# Antibody mutations at a charged surface of S-adenosylmethionine decarboxylase proenzyme

The binder covered a mostly helical patch of S-adenosylmethionine decarboxylase proenzyme, bordered by loops and strands. Acidic and basic side chains lay there among a few exposed hydrophobic ones. All structures here were modeled, so every effect on binding is a prediction and none is a measurement.

Target sequence: MNALGKHLILELKDCDAILLDNLDFIRESMLHAASSTGATVIGDTFHKFSPQGVTGVVAIAESHLCIHTWPEYEYAAADIFTCGESFDPNDAADEIIERLKSKTPSKTELIRGILPHLTEIPTY

Starting antibody Fv: VH: QVQLQQSAAELARPGASVKMSCKASGYDFTDYILHWVKQRPGQGLEWIGYIDPDMGDTEYNQNFKDKTTLTADKSSSTAYMQLNSLTSEDSAVYYCARYDFYYGKEYWGQGTLVTVSA VL: DIVLTQSPASLAVSLGQRATISCRASESLLLGRTNFLNWFQQTPGQPPKLLIYGNSRLQSGVPARFSGSGSGTDFSLNIHPMEEDDTAMYFCQQILKDRRTFGGGTKLEIK

Folding the sequences together gives this model.
Amino acid sequence: MNALGKHLILELKDCDAILLDNLDFIRESMLHAASSTGATVIGDTFHKFSPQGVTGVVAIAESHLCIHTWPEYEYAAADIFTCGESFDPNDAADEIIERLKSKTPSKTELIRGILPHLTEIPTY
Amino acid sequence: QVQLQQSAAELARPGASVKMSCKASGYDFTDYILHWVKQRPGQGLEWIGYIDPDMGDTEYNQNFKDKTTLTADKSSSTAYMQLNSLTSEDSAVYYCARYDFYYGKEYWGQGTLVTVSA
Amino acid sequence: DIVLTQSPASLAVSLGQRATISCRASESLLLGRTNFLNWFQQTPGQPPKLLIYGNSRLQSGVPARFSGSGSGTDFSLNIHPMEEDDTAMYFCQQILKDRRTFGGGTKLEIK
């Protein structure tokens, strides 16, 4: 079955709350996870919330990475969407898990863009 | 090597303004928040505020909100702090700082001494 | 703002003995299971140096004789054994709120 992309959904449980509330750390970690695992980073935007938490997006040539943190629950929700085969979202996910020190992570893979006519057009 | 180089000491009269600088090198200036901290001689540390150089977002200690303006110039990788309406209570060393909890390091400028005398 | 009250303001400790510096917060610094409190050391003429973050995490290059204890509103920095290089000012800092605050400081000296 041909599909346009993979969407990896991360539940990052039992993280380090200090790291989750650190804008600089979250931004650096997401950028490094994208760039060091083969993605071409196009841009990013990150914001710190009051009283706590960070949200952000990294745009890559292959699509994007997103994160939102809840330091008060030691939890972050992240996702990695990619349409390319040169970038394995599992590699980026594993780095994010390690950097945030998630002790109870889970991953769910969703296949996106399952369309009836994809077999008529070459995929790249 | 990450470095924060601060501008030279300032001598000012009451009621004047001063603007000091913190030049960053060794890292991408727009990727990290810079904090500013005041310390009067022989006394404790007082957090002034921070600036995120990427978007120019700032947050201030309530006691400094009307006293202080934080700005950043991306092209020179330099953050600025302006102090207005100086009094003798503004005589202090002022530090800029960047924190890095992941690598277990923090980076401080060397401090800028401000002396306010009549 | 969160007020941090350090005690004592000054402390003299013999070489090899234990120094204990207290920091009390005006409201709890505990978020989930983590205390958002840091400890700094400052020697004269130098900028502050981070010793401990999150009250339990020792910074790289900081000797194991430094440790943090306590939770919620009551925290202590322990130094054991006391050495000559430990003569300095010590500050606690809360990072729970964006409007960060420091304690008033404790001067530690060799007796």
């Amino acid at each position: 079955m041909n599909a346009l992309g993979k969407h990896l959904i991360l539940e990052l449980k039992d993280c380090d709350a200090i790291l989750l509330d650190n804008l600089d750390f979250i931004r650096e970690s997401m950028l490094h996870a994208a760039s060091s695992t083969g993605a071409t980073v196009i841009g990013d935007t990150f914001h710190k919330f009051s009283p706590q938490g960070v949200t952000g997006v990294v745009a890559i040539a292959e699509s994007h990475l997103c994160i939102h943190t809840w330091p008060e629950y030691e939890y972050a929700a992240a996702d990695i969407f990619t349409c390319g085969e040169s970038f394995d979202p599992n590699d980026a996910a594993d780095e994010i898990i390690e950097r945030l020190k998630s002790k109870t992570p889970s991953k769910t893979e969703l296949i996106r863009g399952i369309l009836p006519h994809l077999t008529e057009i070459p995929t790249y | 090597q990450v470095q924060l180089q601060q501008s030279a000491a300032e001598l000012a009269r009451p009621g004047a303004s001063v603007k000091m600088s913190c030049k960053a090198s060794g890292y991408d200036f727009t990727d990290y928040i810079l904090h500013w901290v005041k310390q009067r001689p022989g006394q404790g540390l007082e957090w002034i505020g921070y600036i995120d150089p990427d978007m120019g977002d700032t947050e201030y200690n309530q006691n400094f909100k009307d006293k202080t303006t934080l700005t950043a110039d991306k092209s020179s990788s330099t953050a600025y702090m302006q102090l207005n309406s100086l009094t003798s209570e503004d005589s202090a060393v002022y530090y800029c700082a960047r924190y890095d909890f992941y690598y277990g390091k923090e980076y401080w400028g060397q401090g800028t001494l401000v002396t306010v005398s009549a | 703002d969160i007020v941090l009250t350090q005690s004592p303001a000054s402390l003299a400790v013999s070489l090899g003995q234990r120094a204990t510096i207290s920091c009390r917060a005006s409201e709890s610094l505990l978020l989930g299971r983590t205390n958002f409190l840091n400890w700094f050391q400052q020697t004269p003429g130098q900028p502050p140096k981070l010793l401990i973050y999150g009250n339990s995490r020792l910074q790289s290059g900081v000797p194991a004789r430094f440790s943090g204890s306590g939770s919620g509103t009551d925290f202590s920095l322990n130094i054991h054994p006391m050495e000559e290089d430990d003569t300095a000012m010590y500050f606690c800092q809360q990072i729970l709120k964006d409007r960060r605050t420091f304690g008033g400081g404790t001067k530690l000296e060799i007796k």

Residues are numbered sequentially along each chain, without an antibody numbering scheme. Binder residues are marked VH or VL. Each mutant was built on the running best, initially the starting design.

## VH D31→L and VL G32→V

VH D31 in CDR-H1 grazed target D24, R27 and L31, while VL G32 in CDR-L1 grazed target E72. With leucine and valine in their places, the predicted outcome was a decline in binding.

The mutant had no reliable pose. A branched valine may have strained a loop built around glycine, but the two mutations could not be judged separately.

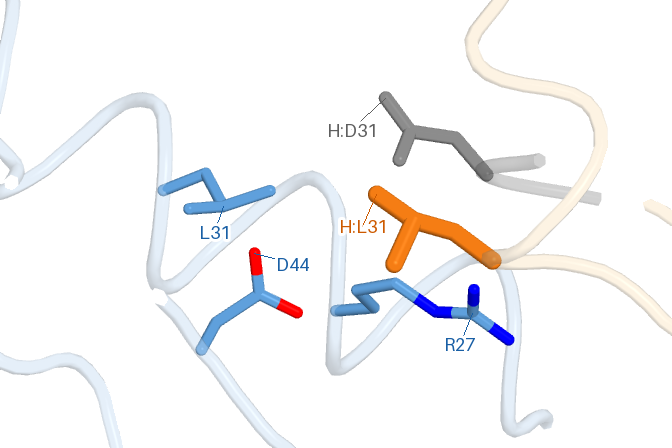
VH D31→L overlaid on the earlier pose near target R27, L31 and D44, with the old side chain gray, the new one orange and target residues blue. Only one of the repeated predictions is pictured each time, with dashes for its possible hydrogen bonds; some don't hold up in repeat predictions, and the text doesn't count them.

## VH F101→L

VH F101 in CDR-H3 rested against target I18. With leucine there, modeled binding deteriorated relative to the running best.

No dependable placement emerged. Leucine kept the hydrophobic character, so the ring's size or shape may have mattered, perhaps to the loop itself.

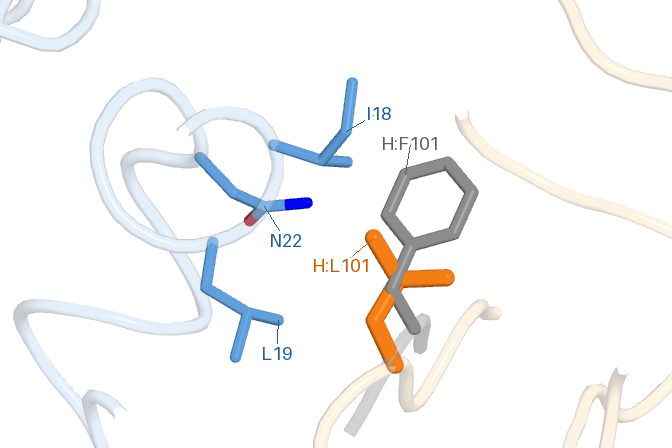
VH F101→L beside target I18, L19 and N22.

## VL F36→D

VL F36 in CDR-L1 lay against target A17, I18 and D21. For the aspartate mutant, binding was expected to be weaker than the running best's.

Its pose was uncertain. Aspartate probably covered the nonpolar patch poorly, and it would also have brought a negative charge toward target D21.

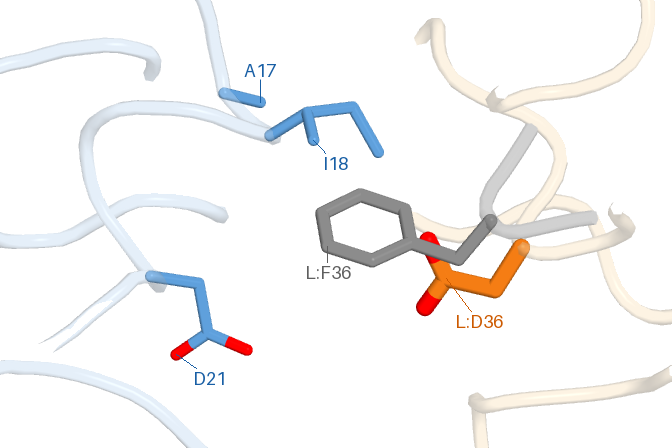
VL F36→D overlaid on the earlier pose, with target A17, I18 and D21.

## VL R33→Q

VL R33 in CDR-L1 formed salt bridges with target D14 and E74 and also packed against the latter. The glutamine mutant's predicted affinity sank below that of the running best.

The model gave no trustworthy complex. Glutamine can donate hydrogen bonds but has no charge to offer two carboxylates, which likely explained the loss.

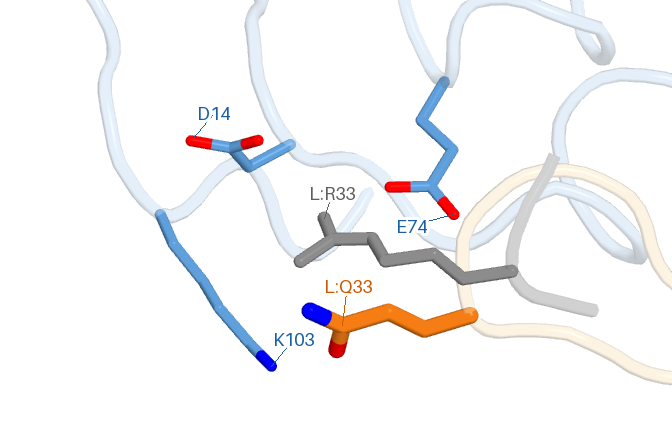
VL R33→Q overlaid on the earlier pose, with target D14, E74 and K103.

## VH D31→F and VH Y32→D

VH D31 had only glancing contacts, whereas its neighbor VH Y32 packed against target D24 and E28 and hydrogen-bonded to E28. When they became phenylalanine and aspartate, computed binding went down.

The new contacts could not be assigned. An aspartate facing two target acids was a plausible cause, although the phenylalanine may have contributed.

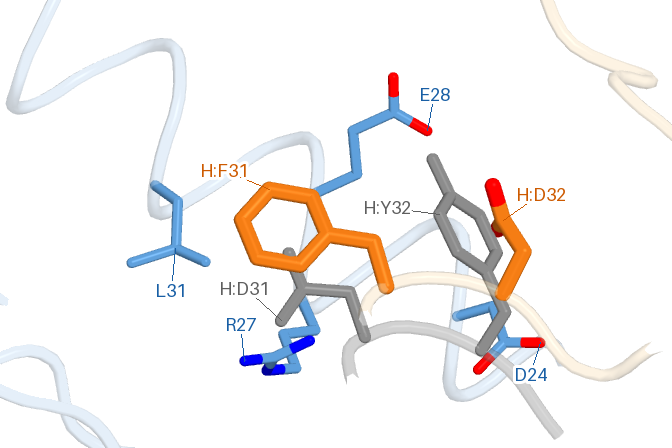
VH D31→F and VH Y32→D with target D24, R27, E28 and L31.

## VH Y102→V and VL D98→R

VH Y102 in CDR-H3 leaned on target F25 and R99, and VL D98 in CDR-L3 formed a salt bridge with target K48. The mutant carrying valine and arginine underperformed the running best in the prediction.

It found no settled pose. Either mutation could have been responsible: valine lacks tyrosine's reach, and arginine would have put a positive charge opposite a lysine.

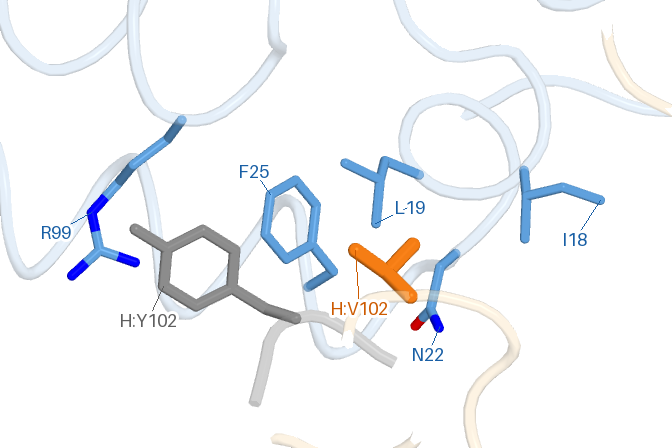
VH Y102→V overlaid on the earlier pose, with target I18, L19, N22, F25 and R99.

## VH D54→M

VH D54 in CDR-H2 sat close to the like charge of target D44. It was replaced by methionine, and the predicted result was a decline in binding.

No convincing pose was obtained. Removing an apparent repulsion was not enough, possibly because a nonpolar side chain was a poor neighbor for the charged target residues nearby.

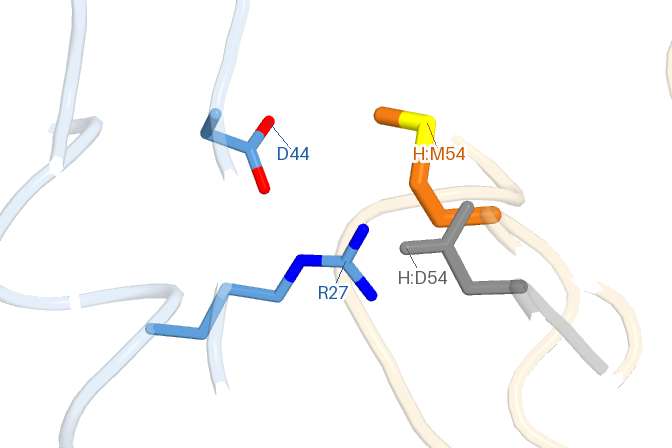
VH D54→M near target R27 and D44.

## VL T34→N and VL G54→F

VL T34 in CDR-L1 packed against target A17 and I18, and VL G54 in CDR-L2 just brushed target I18. With asparagine and phenylalanine, modeled binding worsened.

The binder's placement was unresolved. Asparagine lacks threonine's methyl group, and phenylalanine needs far more room than glycine, so either might have disturbed the fit around target I18.

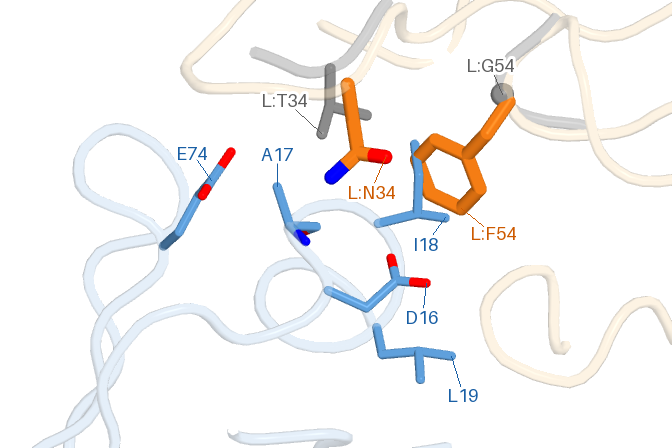
VL T34→N and VL G54→F overlaid on the earlier pose, with target D16, A17, I18, L19 and E74.

## VH Y32→F and VH F101→Y

This pair removed the hydroxyl from VH Y32, which hydrogen-bonded to target E28, and added one to VH F101, which touched target I18. Binding was expected to be about on par with the running best's.

VH F32 still packed against target D24 but lost E28, while VH Y101 left target I18 and only skimmed N22. The lost contacts may have been dispensable, or the two mutations may have offset each other. Neither was carried forward.

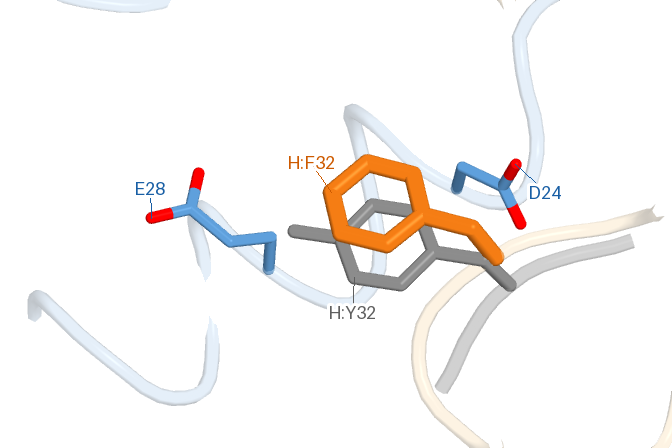
VH Y32→F beside target D24 and E28.

## VH I33→K

VH I33 in CDR-H1 made a backbone hydrogen bond to target D24. The lysine mutant's computed affinity fell below that of the running best.

There was no credible pose. A backbone bond does not require a particular side chain, so the trouble more likely came from putting a charge where nonpolar packing was preferred.

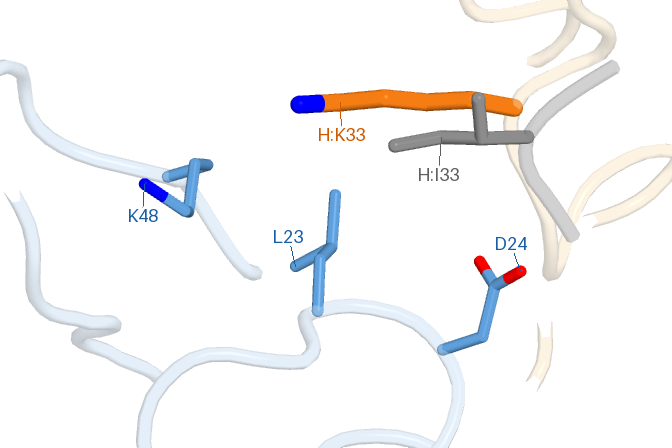
VH I33→K overlaid on the earlier pose, with target L23, D24 and K48.

## VH D57→Y and VL D98→Q

VH D57 in CDR-H2 had no lasting contact with the target, while VL D98 paired with target K48. With tyrosine and glutamine substituted, predicted binding dropped.

The complex was again poorly defined. Both mutants that removed VL D98 had now lost ground, suggesting that its salt bridge mattered, though each carried a second mutation.

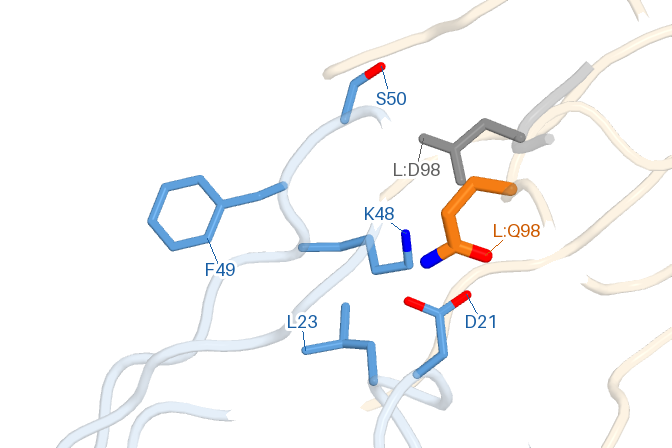
VL D98→Q overlaid on the earlier pose, with target D21, L23, K48, F49 and S50.

## VH D31→W and VL T34→L

VH D31 lightly touched target D24, R27 and L31, and VL T34 sat against target A17 and I18. In the model, the mutant with tryptophan and leucine fell short of the running best.

No firm pose showed where the new side chains went. Both were larger than those they replaced, so crowding at either site was possible.

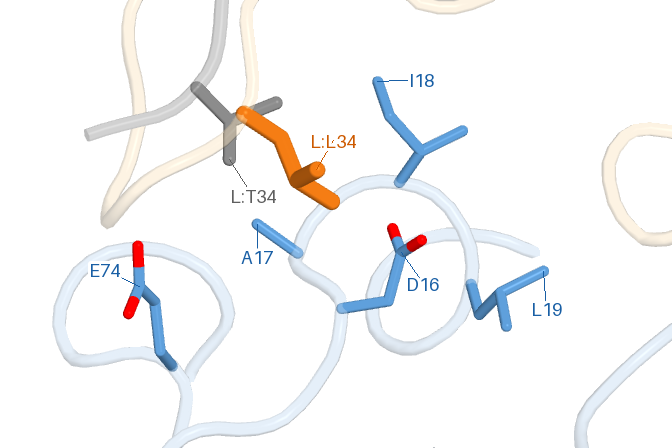
VL T34→L overlaid on the earlier pose, with target D16, A17, I18, L19 and E74.

## VH D31→L and VH D54→K

Two aspartates were exchanged for leucine and lysine: VH D31, at the edge of contact with target R27, and VH D54, near target D44. The predicted outcome was an improvement in binding, and both mutations entered the running best.

VH L31 packed against target R27 and made a backbone hydrogen bond to it. VH K54 formed a salt bridge with target D44, and elsewhere VH Y102 gained a hydrogen bond to target E98. Lysine turned a repulsion into an attraction, which methionine could not do. That was a plausible source of the gain, but neither mutation was tested alone.

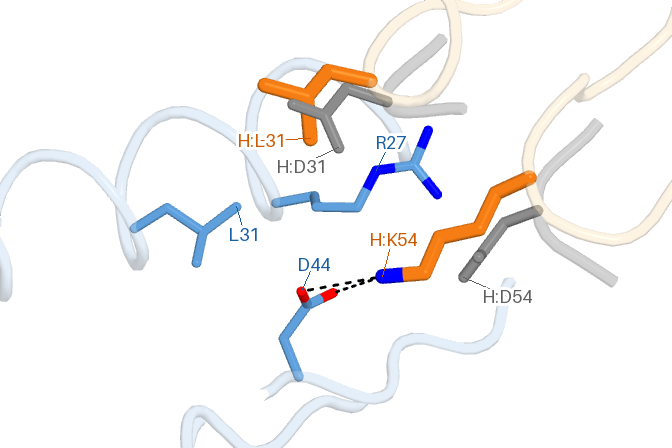
VH D31→L and VH D54→K with target R27, L31 and D44.

## VH L31→N and VL T34→Y

VH L31 now packed and hydrogen-bonded against target R27, and VL T34 still occupied its place by target A17 and I18. With asparagine and tyrosine, modeled binding deteriorated sharply.

The mutant could not be placed with confidence. Asparagine may have given up useful packing, or tyrosine may have been too bulky. Every replacement of VL T34 had been larger and had accompanied a decline, though always alongside another mutation.

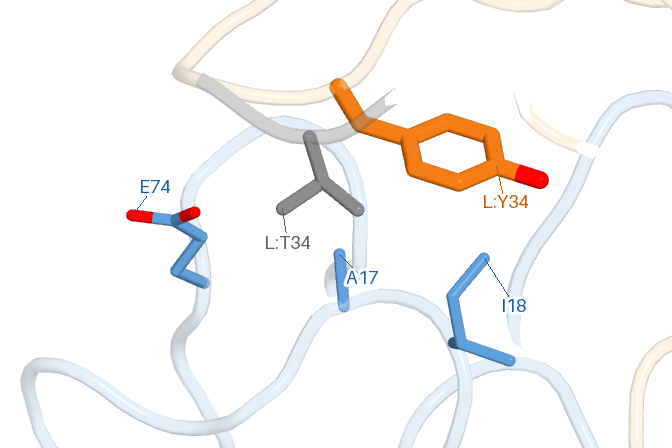
VL T34→Y near target A17, I18 and E74.

## VH Y32→K

VH Y32 lay across target D24 and E28, with a hydrogen bond to E28. For the lysine mutant, binding was expected to be stronger than the running best's, and the mutation was kept.

VH K32 preserved the packing against target D24 and formed a salt bridge with E28. Elsewhere, VH F101 regained contact with target I18, and VH Y102 packed against target L19 and K101. The acidic site probably favored a positive charge, consistent with the level result for the phenylalanine pair and the decline for the aspartate pair.

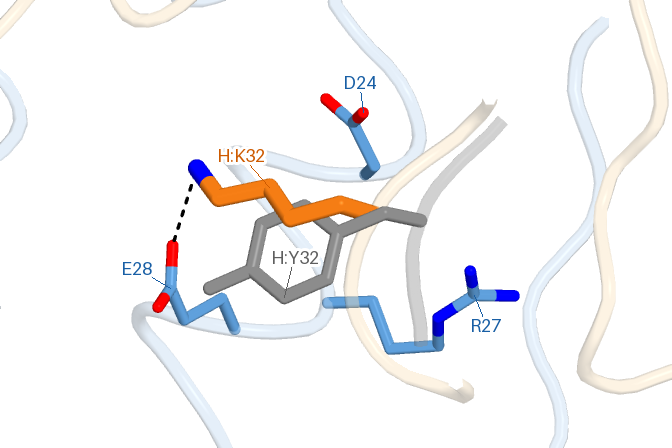
VH Y32→K with target D24, R27 and E28.

## VH I33→F

In the running best, VH I33 packed against target L23 and D24 and kept its backbone hydrogen bond to D24. The phenylalanine mutant's predicted affinity rose above that of the running best, which it replaced.

VH F33 made the same contacts. VH L31 gained packing against target E28, but VH F101 lost target I18, VL L96 lost a backbone hydrogen bond to target Q52, and VL R57 approached the like charge of target K101. These shifts did not clearly explain the gain. A larger nonpolar side chain may have filled the space by target L23 better, which would also fit the poor result with lysine.

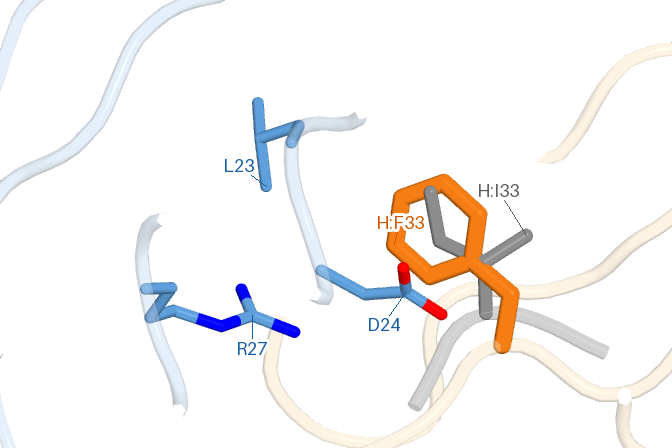
VH I33→F beside target L23, D24 and R27.

## The resulting design

The best design overall carried VH D31→L, Y32→K, I33→F and D54→K, with VL unchanged. It was predicted to bind far better than the starting design, and its interface was modeled with confidence.

Final sequence: VH: QVQLQQSAAELARPGASVKMSCKASGYDFTLKFLHWVKQRPGQGLEWIGYIDPKMGDTEYNQNFKDKTTLTADKSSSTAYMQLNSLTSEDSAVYYCARYDFYYGKEYWGQGTLVTVSA VL: DIVLTQSPASLAVSLGQRATISCRASESLLLGRTNFLNWFQQTPGQPPKLLIYGNSRLQSGVPARFSGSGSGTDFSLNIHPMEEDDTAMYFCQQILKDRRTFGGGTKLEIK

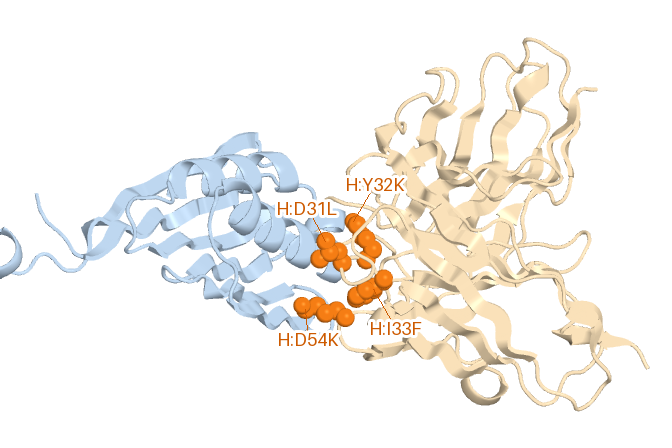
The whole final complex, with the target pale blue, the binder pale orange and side chains that differ from the start shown as orange spheres.

## What this target wants from a binder

The predictions favored opposite charges across the interface: lysine at VH 32 for target E28, lysine at VH 54 for target D44, and arginine at VL 33 for target D14 and E74. Aspartates at VH 52 and VL 98 answered target R27 and K48, although neither was tested alone.

Between these pairs, the models favored hydrophobic and aromatic packing. VH F33 covered target L23 and D24, VL F36 covered target A17 and I18, and VH Y102 spanned target L19, F25, R99 and K101. Leucine at VH 31 and the small threonine at VL 34 also fitted, on evidence from paired mutations only.

The predictions argued against lysine at VH 33, aspartate at VL 36, loss of the charge at VL 33, methionine at VH 54 and leucine in place of the ring at VH 101. More tentatively, they disfavored an acid at VH 32, extra bulk at VL 34 and loss of the acid at VL 98.